The target is Cys-tRNA(Pro)/Cys-tRNA(Cys) deacylase.

Target sequence: MAEFKTNVMRMLDKEKVPYTPHTYDHGDGAIDGASVAAKMGQDPARVFKTLVTQGAGKSYFVFVVPVLAELDLKKAAKSVGEKSVAMLHVADINKVTGYVRGGCSPLGMKKAYRTVFDRSALAGASIIVSGGRIGYQIELAPEELIRLARADTADIICG

Starting binder sequence: QLRRIYRRYLRRFRPARRRLLRLARRARRGSQYDDFRSVREVIEAFAAYYARQGAREIRSPADRREFQRLFREAARRLASRRDGEDQ

Every structure and binding effect described here is predicted by computation, not measured.

Does Tyr49→Thr, in the binder's second helix, leave binding unchanged?

Result: Yes, predicted binding is about the same. Tyr49 lies against the target's Gly41, Gln42 and Asp43, a loop that threonine only grazes. Elsewhere the binder's Tyr50 gains a hydrogen bond to target Asp43, while its Asp35 loses a salt bridge to target Arg101. Such shifts may offset one another. The starting design remains the baseline.

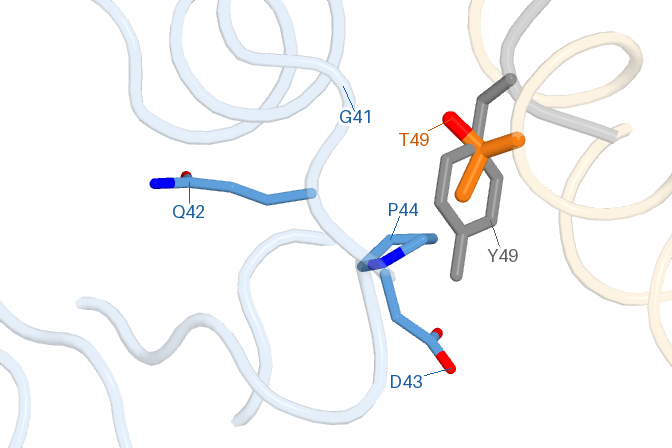
Tyr49→Thr beside target Gly41 to Pro44, with the old side chain gray, the new one orange and target residues blue. Dashes in these pictures mark polar contacts in a single prediction; some don't hold up in repeat predictions, and the text doesn't count them.

What is your call on Tyr49→Asp: keep, cut or indifferent?

Result: Cut; predicted binding worsens sharply. The model cannot place this candidate reliably, so there are no new contacts to compare with tyrosine's. Since the similarly small threonine is tolerated, the likelier problem is charge, which is costly to shield from water at an interface.

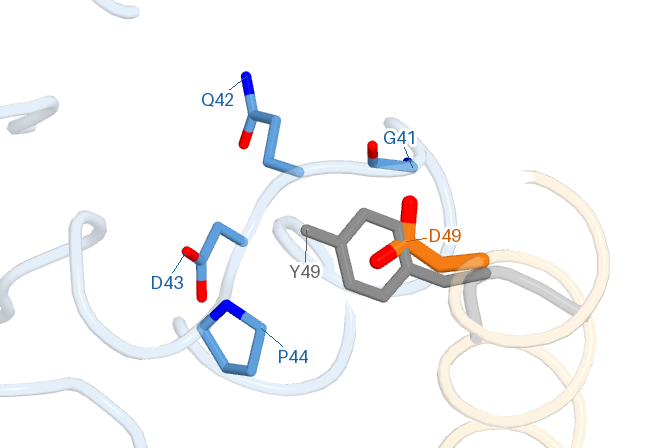
Tyr49→Asp, with the candidate laid onto the earlier pose, near target Gly41 to Pro44.

Should Gln32→Arg, in the binder's loop, be considered a downgrade from the baseline?

Result: No, it is predicted to be a lateral move. Gln32 nestles against the target's Leu51, Leu71 and Met87 and hydrogen-bonds to the Leu71 backbone. Arginine rests on target Val90 instead, and the binder's Tyr33 loses touch with target Val90 and Arg101. The contacts do not explain why these losses cost so little. The baseline keeps glutamine.

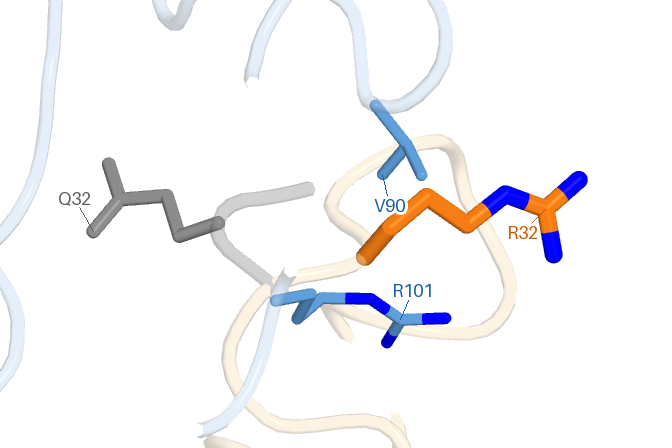
Gln32→Arg, with the old binder laid onto the new pose, near target Val90 and Arg101.

By your best estimate, does Leu23→Val, in the binder's first helix, strengthen, weaken or preserve binding?

Result: It weakens binding greatly, by the computed estimate. Leu23 presses against the target's Leu68 and Glu70, which the shorter valine only skims. The binder's loop also rearranges, with Gln32 leaving target Leu71 for the backbones of Val52 and Leu88. Leucine's reach and shape seem to matter for seating this helix.

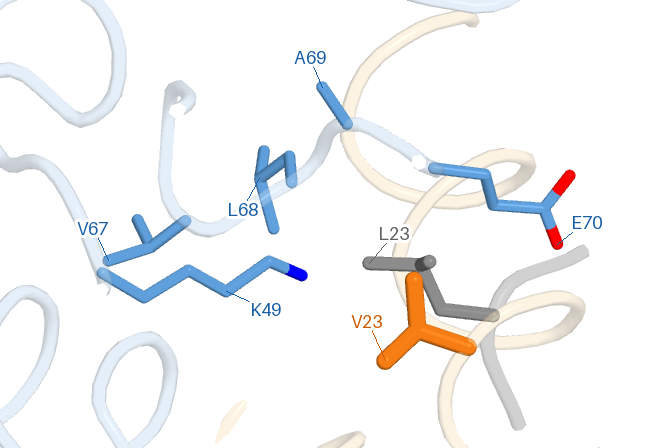
Leu23→Val beside target Lys49 and Val67 to Glu70.

If we introduce Tyr49→Arg, should we expect the binder to improve?

Result: No, expect a steep decline. Arginine still meets the target's Gln42 and Asp43 but loses Gly41. A positive side chain might seem a natural partner for Asp43, yet no salt bridge appears. With aspartate also faring badly, this position seems to dislike charge of either sign.

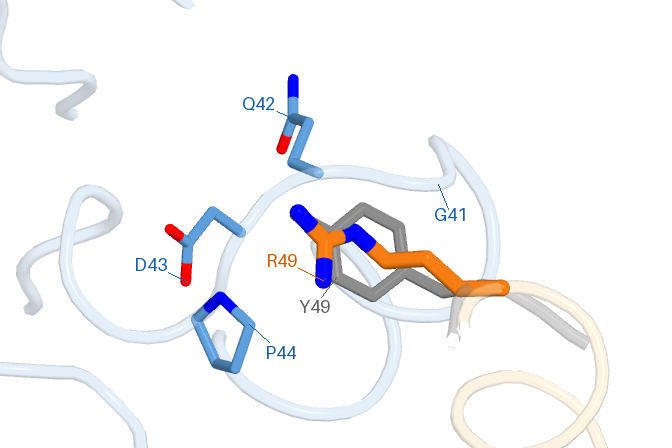
Tyr49→Arg beside target Gly41 to Pro44.

Would you expect the binder mutation Leu23→Trp to destabilise the complex?

Result: Yes, the complex is predicted to be much less stable. Leucine's contacts with target Leu68 and Glu70 give way to a model too uncertain to read. The broad indole ring may simply not fit. Taken with valine, this suggests that being hydrophobic is not enough here, and that size must match as well.

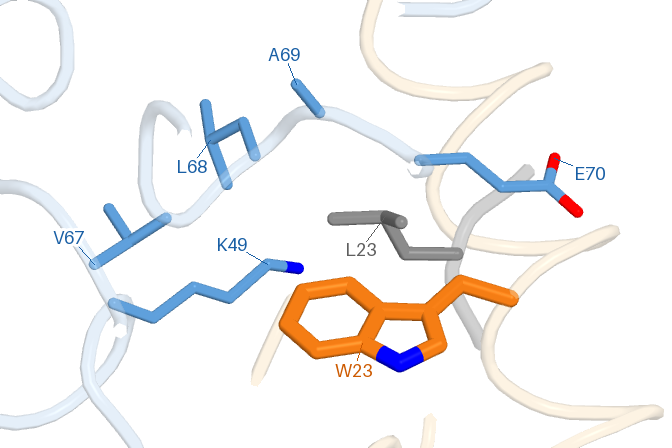
Leu23→Trp beside target Lys49 and Val67 to Glu70.

Does Ala45→Gly, in the binder's second helix, leave binding unchanged?

Result: No, predicted binding goes up. Alanine's methyl group sits against the target's Ala38, and glycine keeps only a faint contact there. However, the binder's Phe46 now reaches target Leu68, and its Tyr49 reaches target Pro44. Glycine usually costs a helix some stability, but removing the methyl may let this one settle so that its aromatic rings fit better. This candidate becomes the baseline.

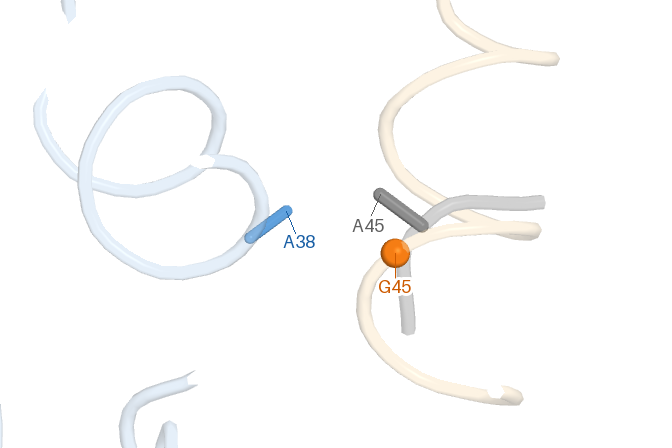
Ala45→Gly opposite target Ala38.

How would you call Arg22→Thr, in the binder's first helix: keep, cut or indifferent?

Result: Indifferent; predicted binding is flat. Arg22 only brushes the target's Glu70 and Gly159, and threonine makes no lasting contact. An arginine near a glutamate can look important, but this one forms no salt bridge and apparently contributes little. The baseline is unchanged.

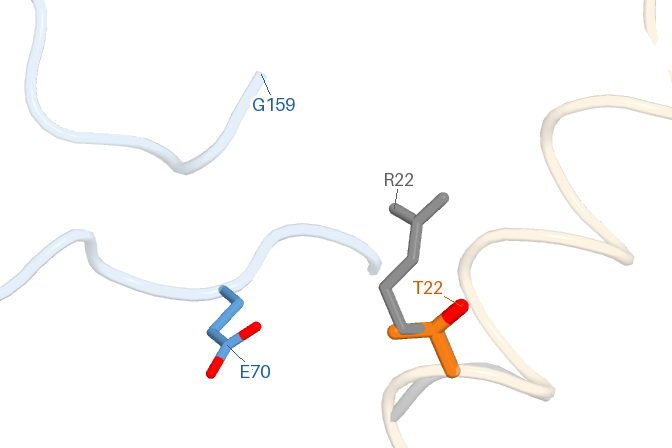
Arg22→Thr near target Glu70 and Gly159.

Is the Tyr49→Phe candidate a downgrade from the baseline?

Result: No, the prediction makes it essentially a sideways step. Phenylalanine covers the target's Gln42, Asp43 and Pro44 just as tyrosine does. The two differ only by a hydroxyl, which therefore seems dispensable, and this is another uncharged residue that the position accepts. Tyrosine stays.

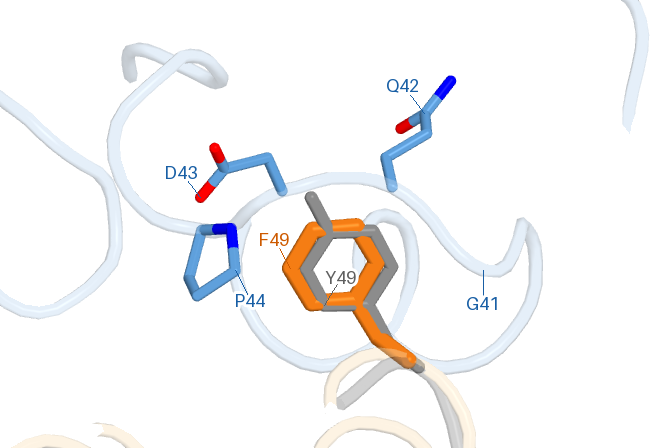
Tyr49→Phe beside target Gly41 to Pro44.

Would you estimate that Gln32→His, in the binder's loop, strengthens, weakens or preserves binding?

Result: It preserves binding, by the model's estimate. Like arginine, histidine gives up the target's Leu51, Leu71 and Met87 in exchange for Val90. The binder's Tyr33 loses its contact with target Val90 and its hydrogen bond to the Val52 backbone. The loop may have more than one comparable way to sit. Glutamine is retained.

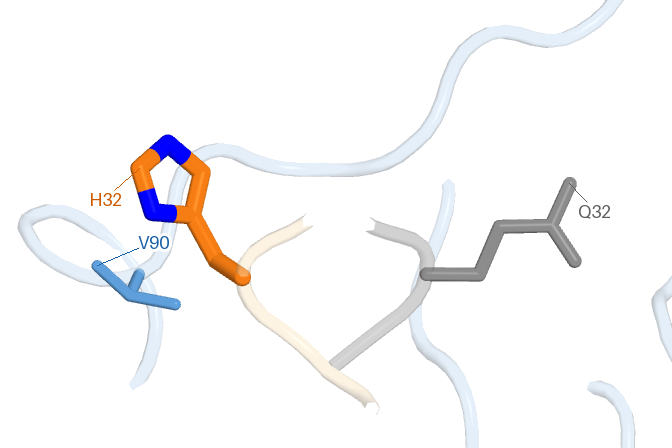
Gln32→His, with the old binder laid onto the new pose, near target Val90.

If we put Ala16→Ser into the binder's first helix, should we expect an improvement?

Result: No, expect a large decline. Ala16 lies just within reach of the target's Leu68, and serine does not hold that contact. The binder's Leu23 also comes away from target Leu68, while its Gln32 trades target Leu71 for the backbones of Val52 and Leu88, as it does with Leu23→Val. A polar hydroxyl beside this hydrophobic cluster may unsettle the helix, so a light contact need not mean a position is free to change.

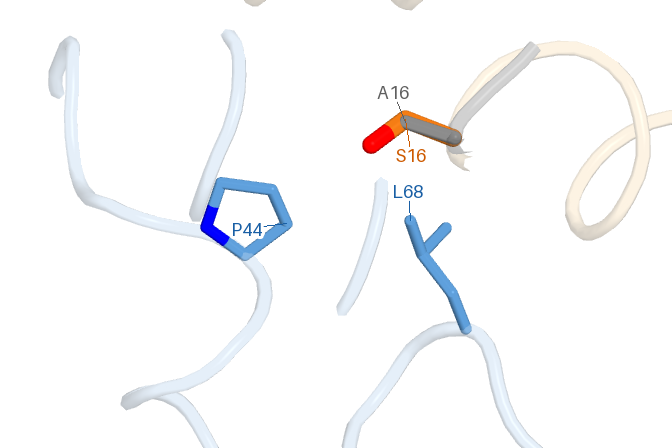
Ala16→Ser near target Pro44 and Leu68.

Would you expect Tyr50→Gln, in the binder's second helix, to destabilise the complex?

Result: Yes, the complex is likely destabilised, according to the prediction. Tyr50 makes only a glancing contact with the target's Pro44, and glutamine makes none that persists. The binder's Tyr49 loses Pro44 too, which suggests that the ring at position 50 helps hold its neighbour in place.

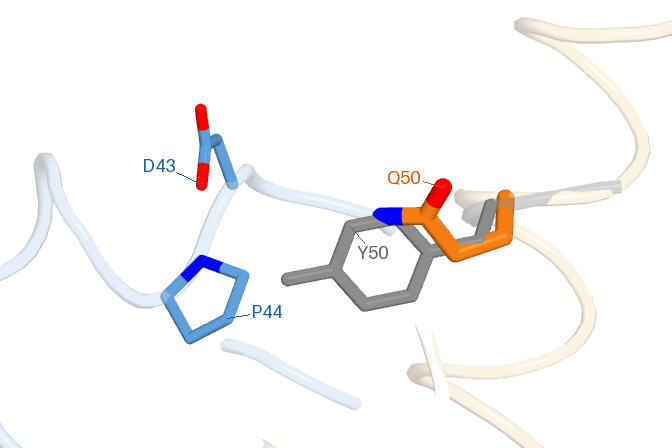
Tyr50→Gln near target Asp43 and Pro44.

Does Tyr50→Leu leave binding unchanged?

Result: No, predicted binding goes down. Leucine also loses tyrosine's light touch on the target's Pro44, and the binder's Tyr49 again slips off that proline. Since a polar and a hydrophobic replacement behave alike, what is missed is probably the size or flat shape of the ring.

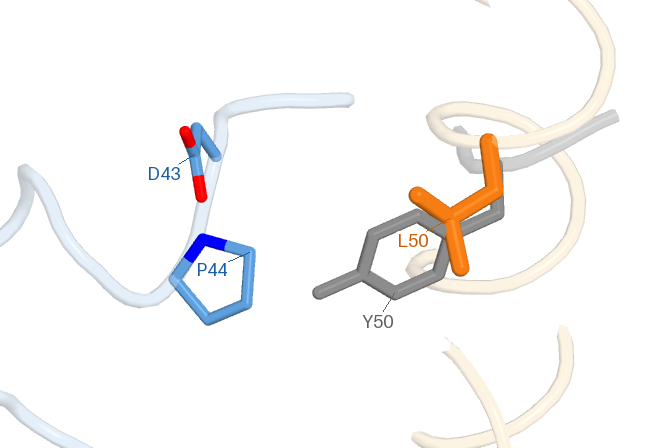
Tyr50→Leu near target Asp43 and Pro44.

Keep, cut or indifferent: what do you say to Arg19→Tyr, in the binder's first helix?

Result: Cut; predicted binding worsens severely. Arg19 leans on the target's Leu68. Tyrosine keeps that contact, adds target Ala69 and Glu70, and hydrogen-bonds to the Glu70 backbone. These gains do not account for the outcome. One possibility is that arginine's charge or flexibility suits this acidic neighbourhood better than a rigid ring does.

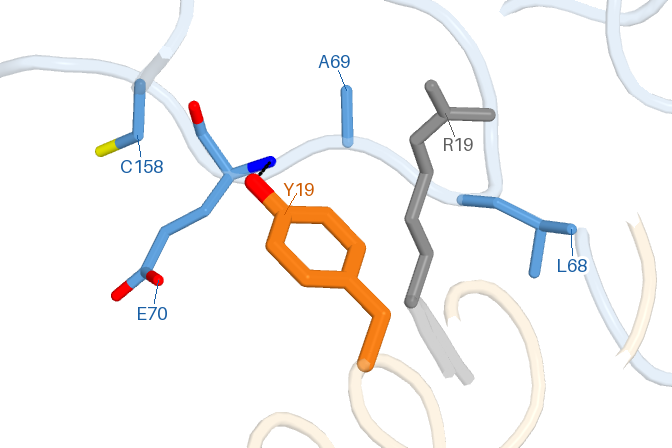
Arg19→Tyr beside target Leu68, Ala69, Glu70 and Cys158.

Should we count Tyr49→Lys as a downgrade from the baseline?

Result: Yes, a major predicted downgrade. Lysine lies along the target's Gly41, Gln42 and Asp43, losing tyrosine's contact with Pro44 and forming no salt bridge. Aspartate, arginine and lysine all fare badly here, whereas threonine and phenylalanine hold level. The simplest inference is that this position needs to be uncharged.

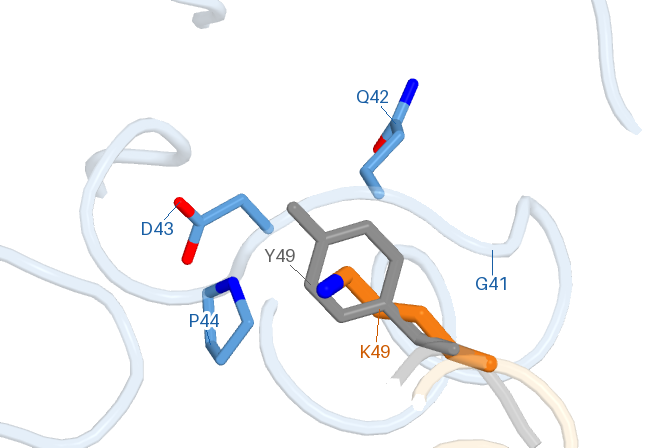
Tyr49→Lys beside target Gly41 to Pro44.

What is your best estimate for Val42→Ile, in the binder's second helix: does it strengthen, weaken or preserve binding?

Result: It strengthens binding, by the computed estimate. Both side chains rest on the target's Ala34, Ser35 and Ala38. Isoleucine keeps valine's branching and adds one carbon, which plausibly fills the space over these small helical residues more snugly. This candidate becomes the baseline.

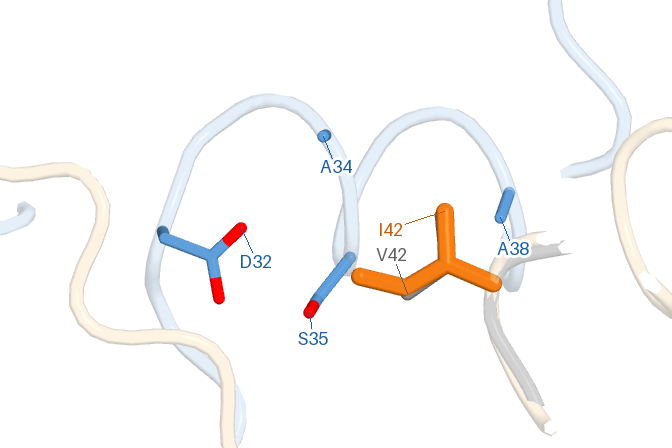
Val42→Ile beside target Asp32, Ala34, Ser35 and Ala38.

The best design overall carries Ala45→Gly and Val42→Ile. It is predicted to bind far better than the starting design, and its interface is modelled with confidence.

Final binder sequence: QLRRIYRRYLRRFRPARRRLLRLARRARRGSQYDDFRSVREIIEGFAAYYARQGAREIRSPADRREFQRLFREAARRLASRRDGEDQ

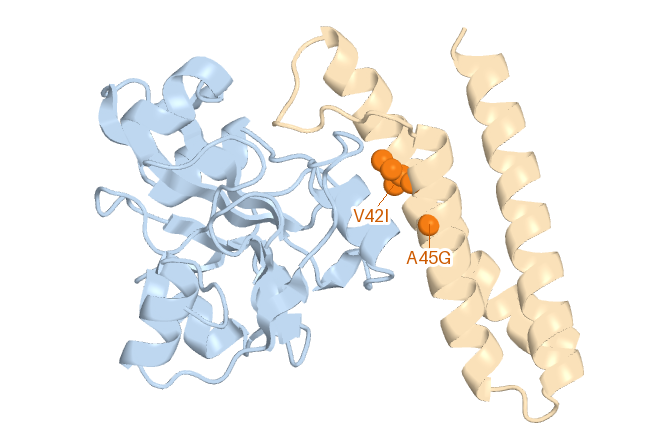
The final complex, with the target pale blue, the binder pale orange and the mutated side chains shown as orange spheres.

So what does this target want from a binder? The predictions favor a close hydrophobic fit around target Leu68, supplied by the binder's Leu20, Leu23 and Phe46. Position 23 prefers leucine to both valine and tryptophan, and nearby positions 16 and 19 do better with alanine and arginine than with serine and tyrosine.

In the binder's loop, Tyr33 lies among the target's Leu51, Met87, Val90 and Ile93 and hydrogen-bonds to the backbones of Val52 and Leu88. Salt bridges join binder Arg26 to target Glu70, binder Asp34 to target Lys49, and binder Asp35 to target Arg101. None of these binder residues is mutated here, so their importance is inferred from the structure alone. Binder positions 22 and 32 tolerate the replacements tried.

Along the binder's second helix, the predictions favor isoleucine at 42 and glycine at 45, facing the target helix that carries Ala38. They favor an uncharged residue at 49 and tyrosine at 50, beside target Pro44. They argue against charge at 49 and against losing the ring at 50, and they warn that extra contacts alone do not make a better design.